# Tuning an antibody Fv against a colicin D immunity domain protein

A glutamate on a short loop between helices is the landmark of this site, approached by both antibody chains. It belongs to the target, a colicin D immunity protein domain-containing protein from Morganellaceae. All structures and binding effects here are computed, and nothing has been measured.

Target sequence: MYSNSLKLIKLIDAYLEGELLPSDFEKKYIELWRKYRDFDDKGTIKKETQKYLDSIFCAVDAYCSEPSLRDENDLDESGLLFEVNQLNQDWKHIITS

Starting Fv: VH: EVQLVQSGAEVKKPGESLKISCKGSGYNIEDSYIGWVRQMPGKGLEWMGYINLFFDLIRYSEKFKVQVTISADKSISTAYLQWSSLKASDTAMYYCARADVLRSSFYNYDVWGQGTLVTVSS VL: DIVMTQTPLSLSVTPGQPASISCRSSQSLLGYRGKNLLHWYLQKPGQSPQLLIYEASNRFSGVPDRFSGSGSGTDFTLKISRVEAEDVGVYYCMQARTFNKTFGQGTKVEIK

Co-folded model of the target and the binder:
């Protein structure tokens, strides 16, 4: 059985590799993040990784898939992908240095 | 060793239903995508869709999304491809293939089934 | 859908001679992580496809070093430095940049 934090990391990787529709990523990320928030033992997870997963949640929460409902603070599909990629690269740099 | 073993060849008539299987062994099938690929006689490879058993997602190629159903039974490590009403044009070889979600590189497809020949004729 | 175009569609090669197969995509296959999401497969006569090259240039486990892949963006090449009898079959490129994978038409390689 995999931790919810590991599942989130793998979901982000799948999204960045082109394996997921943005709407599938959004729905699955929110579902898994709530389980991670509620059930994972945060004491076993590096703070940098916790910040990464929380920052991705914020980007997903800002995403609005419907153009007519989107306001100036919302992300479109390309904005979500760009932001998630930036957060991933920043996190990878931190954990591998 | 990681293997995908498919169900045997089928000879069917137009209008009949069919469900073919792809059983994984030597690894946890829940850690993978299972993709389905059609090859019509003398033709190239066509991607039909996948089932992602790690995230419980099913997605189809636009061409195939109303023609077939993809499913799985995790308890017996088996993925399925299913037709409700076969046509003569469904005559083809059908392959399943996997991609491992847990590898750091998401490359498709590193393990293939042996294929299931489906023949549909009156 | 991303259209994949292979050239040539058929290739006759004298044993020991090089072969080169081109694959062009209708859109860039460069992923956000800096990798070209293009794979090459060989389907030998009567067999299932097998992975040869992943991410444009990496040989899969057990693939002889006479096979090499190159290219970036929309233009990719598979090279066989010295074709052997066991290399006959149909070669396919496949894009994995999007969830809905697409194959090239295939290139049939025969020994002359």
């Amino acid at each position: 059985m995999y931790s919810n934090s590991l599942k989130l990391i793998k979901l982000i990787d799948a999204y960045l590799e082109g394996e997921l529709l943005p709407s599938d990523f959004e729905k699955k990320y929110i579902e898994l993040w709530r389980k991670y928030r509620d059930f994972d033992d945060k004491g076993t997870i590096k703070k940098e990784t916790q910040k990464y997963l929380d920052s991705i949640f914020c980007a997903v929460d800002a995403y609005c898939s419907e153009p007519s409902l989107r306001d100036e603070n919302d992300l479109d599909e390309s904005g979500l992908l760009f932001e998630v990629n930036q957060l991933n690269q920043d996190w990878k740099h931190i954990i591998t240095s | 060793e990681v293997q995908l073993v498919q169900s045997g060849a089928e000879v069917k008539k137009p209008g009949e239903s069919l469900k073919i299987s792809c059983k994984g062994s030597g690894y946890n099938i829940e850690d993978s995508y299972i993709g389905w690929v059609r090859q019509m006689p003398g033709k190239g490879l066509e991607w039909m869709g996948y089932i992602n058993l790690f995230f419980d997602l099913i997605r189809y190629s636009e061409k195939f999304k109303v023609q077939v159903t993809i499913s799985a039974d995790k308890s017996i490590s088996t993925a399925y491809l299913q037709w409700s009403s076969l046509k003569a044009s469904d005559t083809a070889m059908y392959y399943c293939a996997r991609a491992d979600v847990l590898r750091s590189s998401f490359y498709n497809y590193d393990v293939w089934g042996q294929g299931t020949l489906v023949t549909v004729s009156s | 859908d991303i259209v994949m175009t292979q050239t040539p569609l058929s290739l006759s090669v004298t044993p020991g001679q090089p072969a080169s197969i081109s694959c062009r995509s209708s859109q860039s296959l460069l992923g956000y992580r800096g990798k070209n999401l293009l794979h090459w497969y060989l389907q030998k006569p009567g067999q299932s496809p097998q992975l040869l090259i992943y991410e444009a240039s990496n040989r899969f486990s057990g693939v002889p070093d006479r096979f090499s892949g190159s290219g970036s963006g929309t233009d990719f090449t598979l090279k066989i430095s010295r074709v052997e009898a066991e290399d006959v079959g149909v070669y396919y490129c496949m894009q994995a940049r999007t969830f809905n994978k697409t194959f090239g038409q295939g290139t049939k390689v025969e020994i002359k």

Numbering is sequential along each chain. H: and L: mark heavy- and light-chain residues, and unprefixed residues are the target's.

That glutamate, Glu19, starts out salt-bridged to L:Lys101, hydrogen-bonded to H:Tyr50 and H:Asn108, and flanked by H:Tyr33 and L:Phe99. CDR-H2 lays phenylalanines against Tyr2, Lys7, Lys10 and Leu11, while CDR-L1 reaches Asp13, Glu17 and Leu81. Each round builds on the current lead and is compared with it.

## Round 1: L:p.Tyr32Arg + L:p.Arg33Thr

These CDR-L1 changes are predicted to be severely damaging, and the starting design remains the current lead. There, L:Tyr32 rests on Leu81 and Asn85, and L:Arg33 forms salt bridges with Asp13 and Glu17. The variant cannot be placed reliably, so its contacts are unknown. Moving positive charge from an acidic patch toward a leucine is a plausible cost.

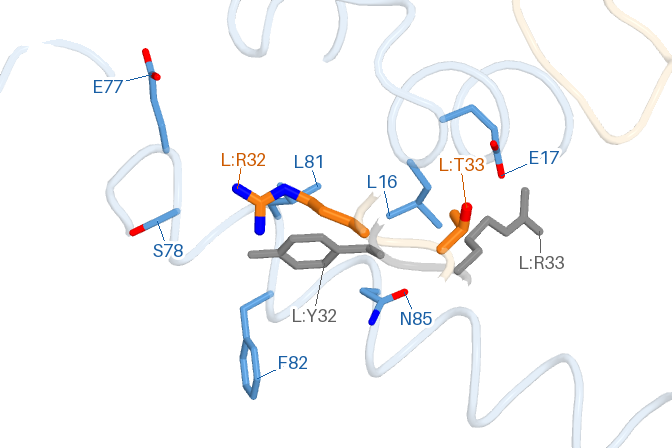
L:p.Tyr32Arg + L:p.Arg33Thr overlaid on the earlier pose near Leu16, Glu17, Leu81 and Asn85, with old side chains gray, new ones orange and target residues blue. Throughout, dashed lines are the polar contacts of just the one model drawn; a bond that most other predictions lack is treated as absent in the text.

## Round 2: H:p.Leu102Phe + L:p.Tyr32Phe

Phenylalanine at both positions is predicted to be tolerated, without a gain, so neither is kept. H:Phe102 still meets Tyr2 but leans on Lys10 in place of the leucine's backbone hydrogen bond. L:Phe32 adds Leu16 to Leu81 and Asn85. Elsewhere, H:Phe106 leaves Glu17 and H:Asn108 releases Glu19, so extra nonpolar contact may simply offset the losses.

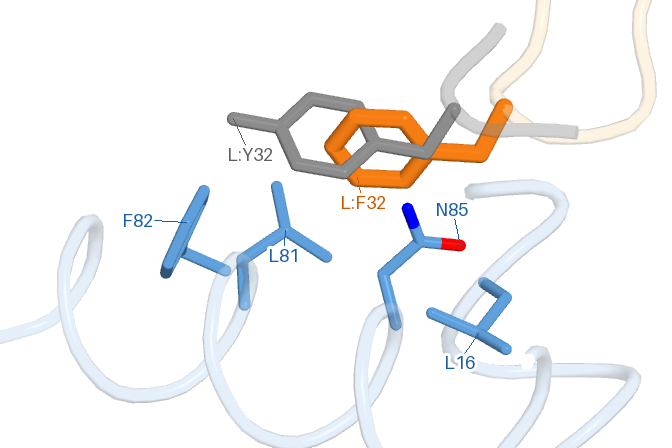
L:p.Tyr32Phe beside Leu16, Leu81, Phe82 and Asn85.

## Round 3: H:p.Phe106Gln + L:p.Leu37Arg

This pair is predicted to boost binding and becomes the current lead. L:Leu37 only grazes Glu17, whereas arginine hydrogen-bonds to that residue's backbone and forms a salt bridge with Glu19. H:Gln106 gives up the ring's contacts with Ala14 and Glu17, and H:Ser105 settles against Glu19. A long cation reaching an acidic surface is the likeliest explanation, though the changes are not tested separately.

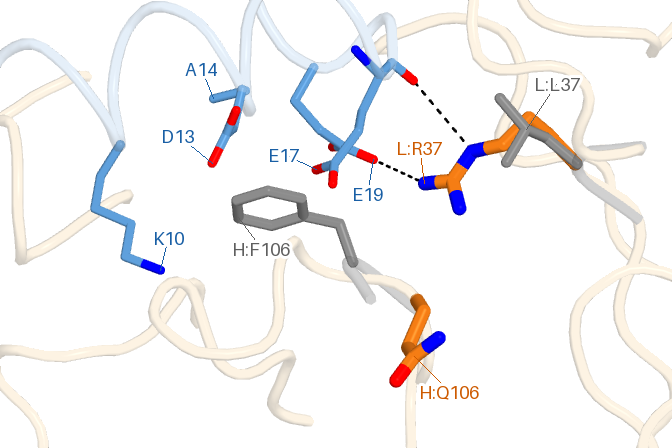
H:p.Phe106Gln + L:p.Leu37Arg with Ala14, Glu17 and Glu19.

## Round 4: H:p.Leu57Ile + H:p.Ala99Ile

The predicted effect of these isoleucines is positive, and both carry forward. H:Ile57 lies against Asp24 and Lys28 as leucine does, while H:Ile99 just brushes Glu19, where alanine has no lasting contact. Around them, H:Phe54 gains Lys10, the H:Val101 backbone hydrogen-bonds to that lysine, and H:Ser105 trades Glu19 for a hydrogen bond to Asp13. The branched side chains may help indirectly, by adjusting the loops.

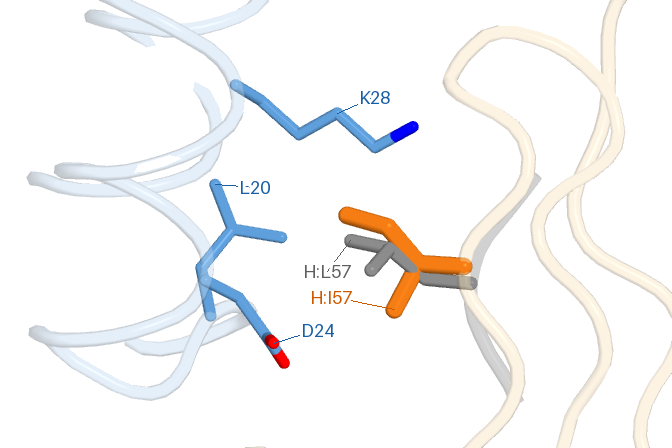
H:p.Leu57Ile next to Leu20, Asp24 and Lys28.

## Round 5: H:p.Phe55His + H:p.Asp56Pro

A large predicted loss follows these CDR-H2 changes, which are dropped. In the current lead, H:Phe55 covers Lys10 and Leu11 and its backbone hydrogen-bonds to Lys28, which H:Asp56 only skims. No dependable pose emerges for the variant. Histidine may be too polar for this patch, or proline may distort the backbone that meets Lys28.

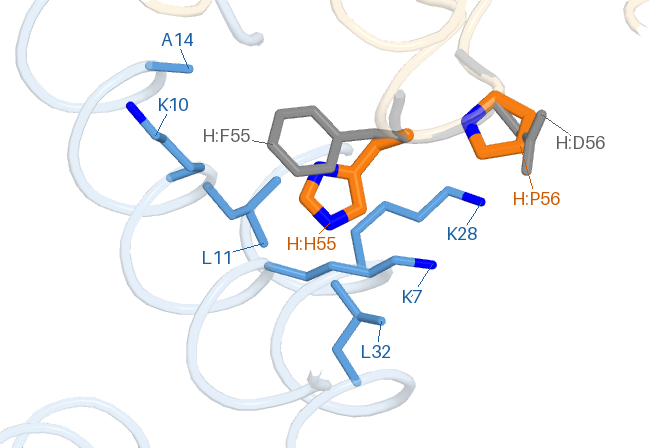
H:p.Phe55His + H:p.Asp56Pro overlaid on the earlier pose near Lys10, Leu11 and Lys28.

## Round 6: L:p.Ala96Ser + L:p.Lys101Arg

These CDR-L3 changes are predicted to be neutral, and the current lead stands. L:Ser96, like alanine, sits at the fringe of Glu17 and Glu19, and L:Arg101 preserves the salt bridge to Glu19. L:Tyr32 picks up Asn85 as H:Tyr33 loses Glu19. Either cation appears to serve.

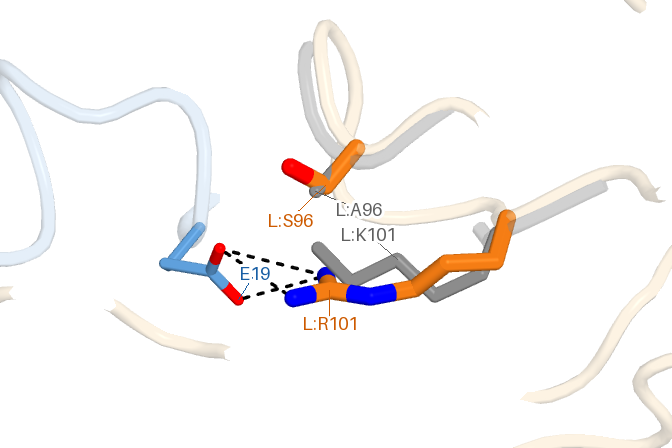
L:p.Ala96Ser + L:p.Lys101Arg with Glu19.

## Round 7: H:p.Asn52Ser + H:p.Asn108Gly

Shrinking both asparagines is predicted to be advantageous, and this variant takes over as the current lead. Neither position holds the target steadily, before or after. H:Phe55 gains Ala14 and H:Ser105 switches its hydrogen bond from Asp13 to Glu17, while the bonds from H:Val101 to Lys10 and H:Tyr107 to Asp13 disappear. The contacts do not clearly explain the gain; smaller residues perhaps let the loops sit more comfortably.

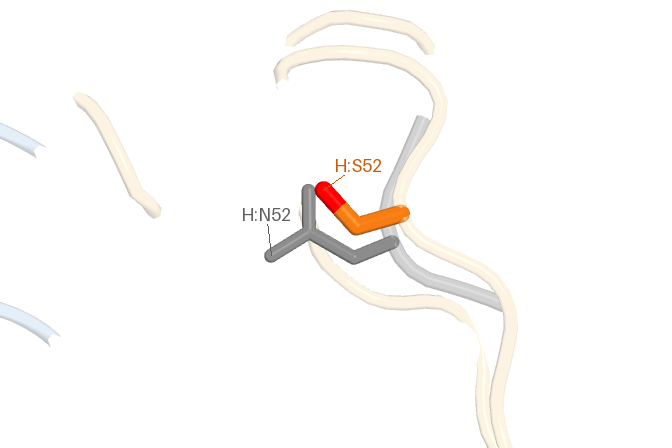
H:p.Asn52Ser, with no target residue near enough to draw.

## Round 8: H:p.Ser105Glu + L:p.Tyr32Arg

Adding these charges is predicted to diminish binding sharply, so both are discarded. H:Glu105 loses the serine's hydrogen bond to Glu17 and hardly reaches Ala14. L:Arg32 stays on Leu81, and L:Arg37 gains a salt bridge to Glu17. A carboxylate near Asp13 and Glu17 is probably repelled. However, L:Arg32 also features in the predicted loss of round 1, so either change could be responsible.

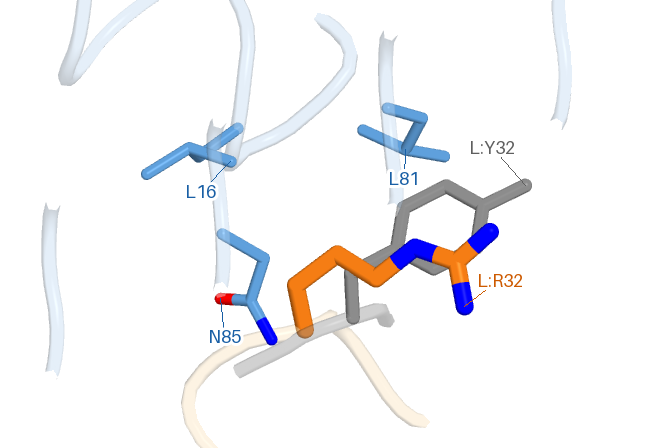
L:p.Tyr32Arg near Leu16, Leu81 and Asn85.

## Round 9: H:p.Phe54Asn + H:p.Asp56Asn

With asparagine at both sites, the predicted effect is strongly negative, and the current lead is retained. H:Phe54 spans Tyr2, Lys7 and Lys10, but asparagine holds none of them. H:Asn56 loses the backbone hydrogen bond that the aspartate now makes to Lys28. H:Phe55 also leaves Ala14, and H:Leu102 lets go of Tyr2 and Lys10. The ring, well suited to a tyrosine and the aliphatic stems of lysines, may brace this whole region, though its role is not isolated.

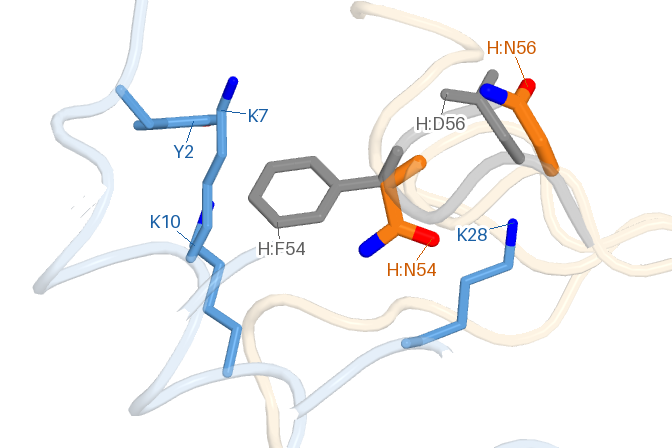
H:p.Phe54Asn + H:p.Asp56Asn among Tyr2, Lys7, Lys10 and Lys28.

## Round 10: H:p.Leu102Ile + L:p.Phe99Trp

Predicted binding is essentially unchanged by this pair, which is not adopted. H:Ile102 keeps the Tyr2 contact and the backbone bond to Lys10. L:Trp99 retains the main-chain hydrogen bond with Gly18 and adds Leu20 to Glu19 and Leu21. Both positions bond through their backbones, which may explain their latitude in side chain.

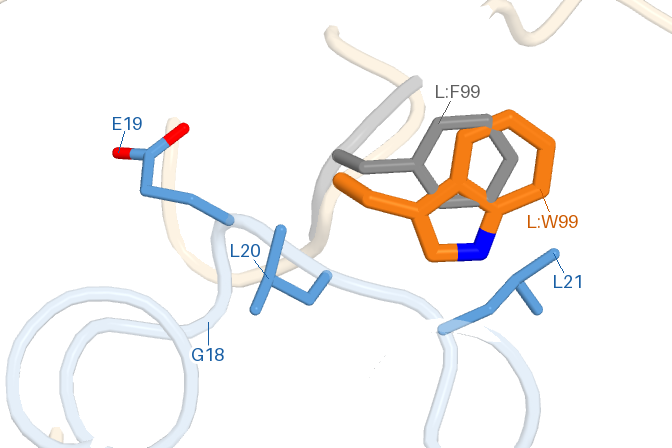
L:p.Phe99Trp along Gly18, Glu19, Leu20 and Leu21.

## Round 11: H:p.Ile57Met + L:p.Tyr32Ile

These nonpolar replacements are predicted to be tolerated but do not displace the current lead. H:Met57 adds Leu20 to Asp24 and Lys28, and L:Ile32 adds Leu16 and Asn85 to Leu81. Meanwhile H:Asp56 loses its bond to Lys28 and H:Arg59 comes off Leu21, possibly cancelling any benefit.

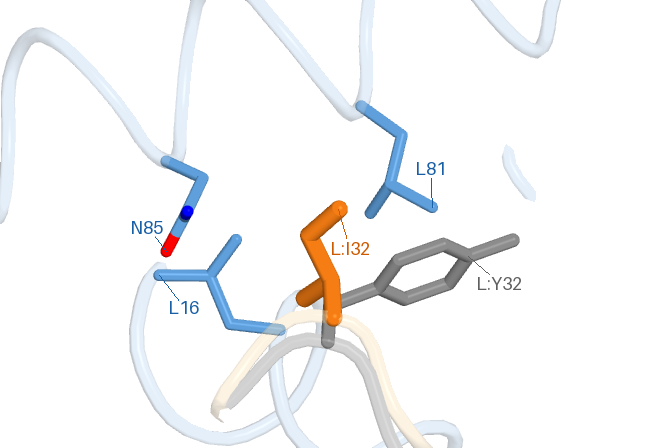
L:p.Tyr32Ile beside Leu16, Leu81 and Asn85.

## Round 12: L:p.Arg33Thr + L:p.Phe99Tyr

Neither a gain nor a loss is predicted for this pair, and the current lead stays. L:Tyr99 reproduces the phenylalanine's contacts. L:Thr33, however, gives up salt bridges to Asp13 and Glu17, contact with Leu16 and a hydrogen bond to Asn88. The arginine also sits near Lys92, so repulsion and the cost of shedding water may cancel much of its attraction. This points toward L:Arg32 as the problem in round 1, although the background differs.

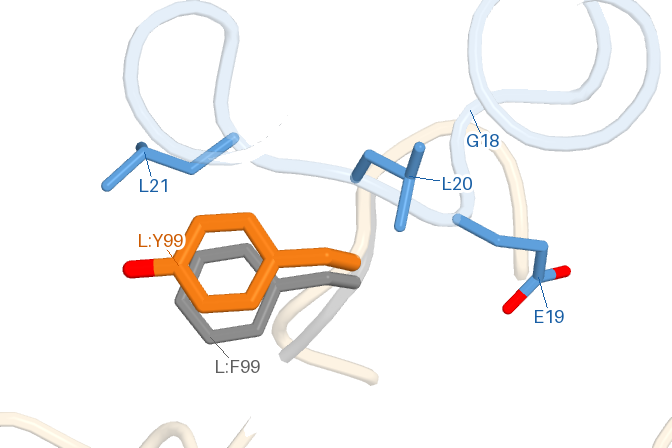
L:p.Phe99Tyr along Gly18, Glu19, Leu20 and Leu21.

## Round 13: H:p.Asp56Glu + L:p.Lys101His

This combination is predicted to be highly damaging and is set aside. H:Glu56 keeps the backbone bond to Lys28, but L:His101, shorter than lysine and mostly uncharged, loses the salt bridge to Glu19. H:Tyr33 gains a hydrogen bond to Glu19 and H:Leu102 leans on Lys10, while L:Arg33 releases Asn88. The missing salt bridge is the likelier cause, consistent with arginine serving in round 6.

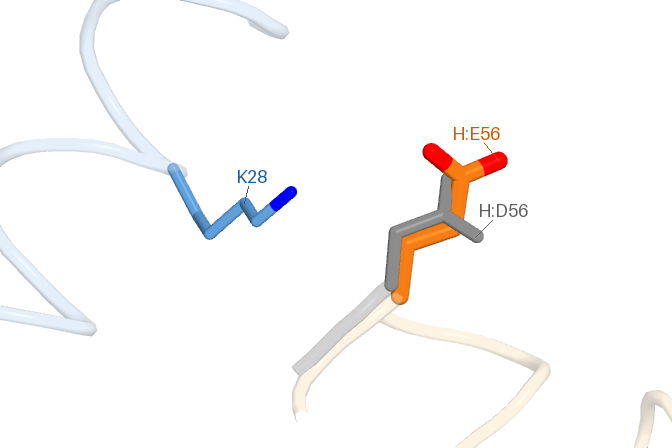
H:p.Asp56Glu next to Lys28.

## Round 14: L:p.Tyr32Thr + L:p.Arg33Asn

Small polar residues here leave predicted binding about level, and they are not kept. L:Thr32 touches Leu81 as tyrosine does, while L:Asn33 keeps none of the arginine's network around Asp13 and Glu17. As in round 12, that network seems to bring little net benefit.

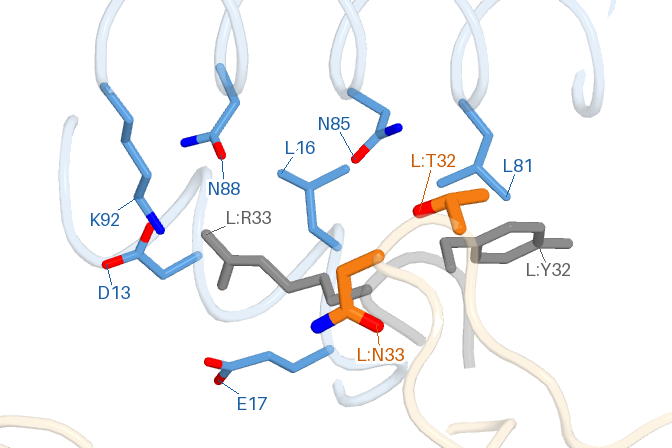
L:p.Tyr32Thr + L:p.Arg33Asn with Asp13, Glu17, Leu81 and Lys92.

## Round 15: H:p.Ile99Gly + L:p.Arg33Leu

These changes bring a predicted loss, and the current lead holds. H:Gly99 loses the isoleucine's glancing contact with Glu19. L:Leu33 lies against Asp13, Leu16 and Glu17 without salt bridges. H:Tyr33 leaves Glu19 and H:Ser105 releases Glu17, although L:Arg37 gains a salt bridge there. Glycine may loosen the base of CDR-H3, or leucine may cover carboxylates that prefer water.

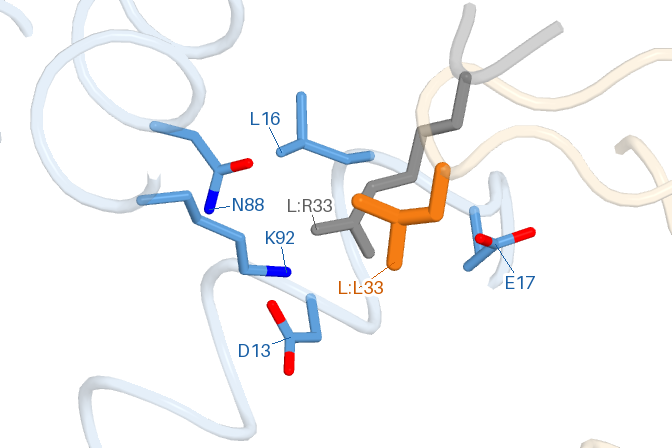
L:p.Arg33Leu near Asp13, Leu16 and Glu17.

## The resulting design

The best design overall is that of round 7, a large predicted gain over the start, with a confidently modelled interface. It carries H:p.Asn52Ser + H:p.Leu57Ile + H:p.Ala99Ile + H:p.Phe106Gln + H:p.Asn108Gly + L:p.Leu37Arg.

Final Fv: VH: EVQLVQSGAEVKKPGESLKISCKGSGYNIEDSYIGWVRQMPGKGLEWMGYISLFFDIIRYSEKFKVQVTISADKSISTAYLQWSSLKASDTAMYYCARIDVLRSSQYGYDVWGQGTLVTVSS VL: DIVMTQTPLSLSVTPGQPASISCRSSQSLLGYRGKNRLHWYLQKPGQSPQLLIYEASNRFSGVPDRFSGSGSGTDFTLKISRVEAEDVGVYYCMQARTFNKTFGQGTKVEIK

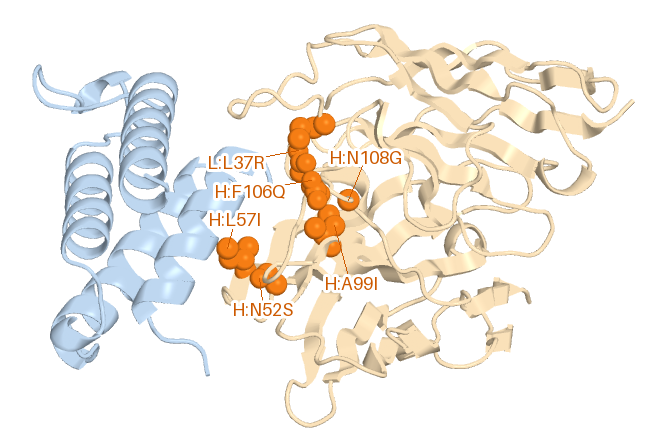
The whole final complex, target pale blue and binder pale orange, with side chains that differ from the start as orange spheres.

## What this target wants

Because every change comes paired, preferences at single positions are inferences. The predictions favor positive charge around Glu19, from L:Arg37 and a lysine or arginine at L:101, with H:Tyr33 and H:Tyr50 alongside. They also favor phenylalanines at H:54 and H:55 over Tyr2, Lys7, Lys10 and Leu11, and a CDR-H2 backbone able to bond to Lys28. Nearby, H:Ile57 and H:Arg59 meet Asp24. Behind the contacts, small residues at H:52 and H:108 and isoleucine at H:99 accompany predicted gains.

There is latitude elsewhere: phenylalanine, tyrosine or tryptophan at L:99, a sizeable hydrophobe at H:102, various uncharged residues at L:32, and threonine or asparagine in place of L:Arg33.

The predictions argue against removing the charge at L:101, making the CDR-H2 phenylalanines polar, or placing an acid at H:105 or arginine at L:32. Proline at H:56 is also suspect, as is glycine at H:99 combined with leucine at L:33.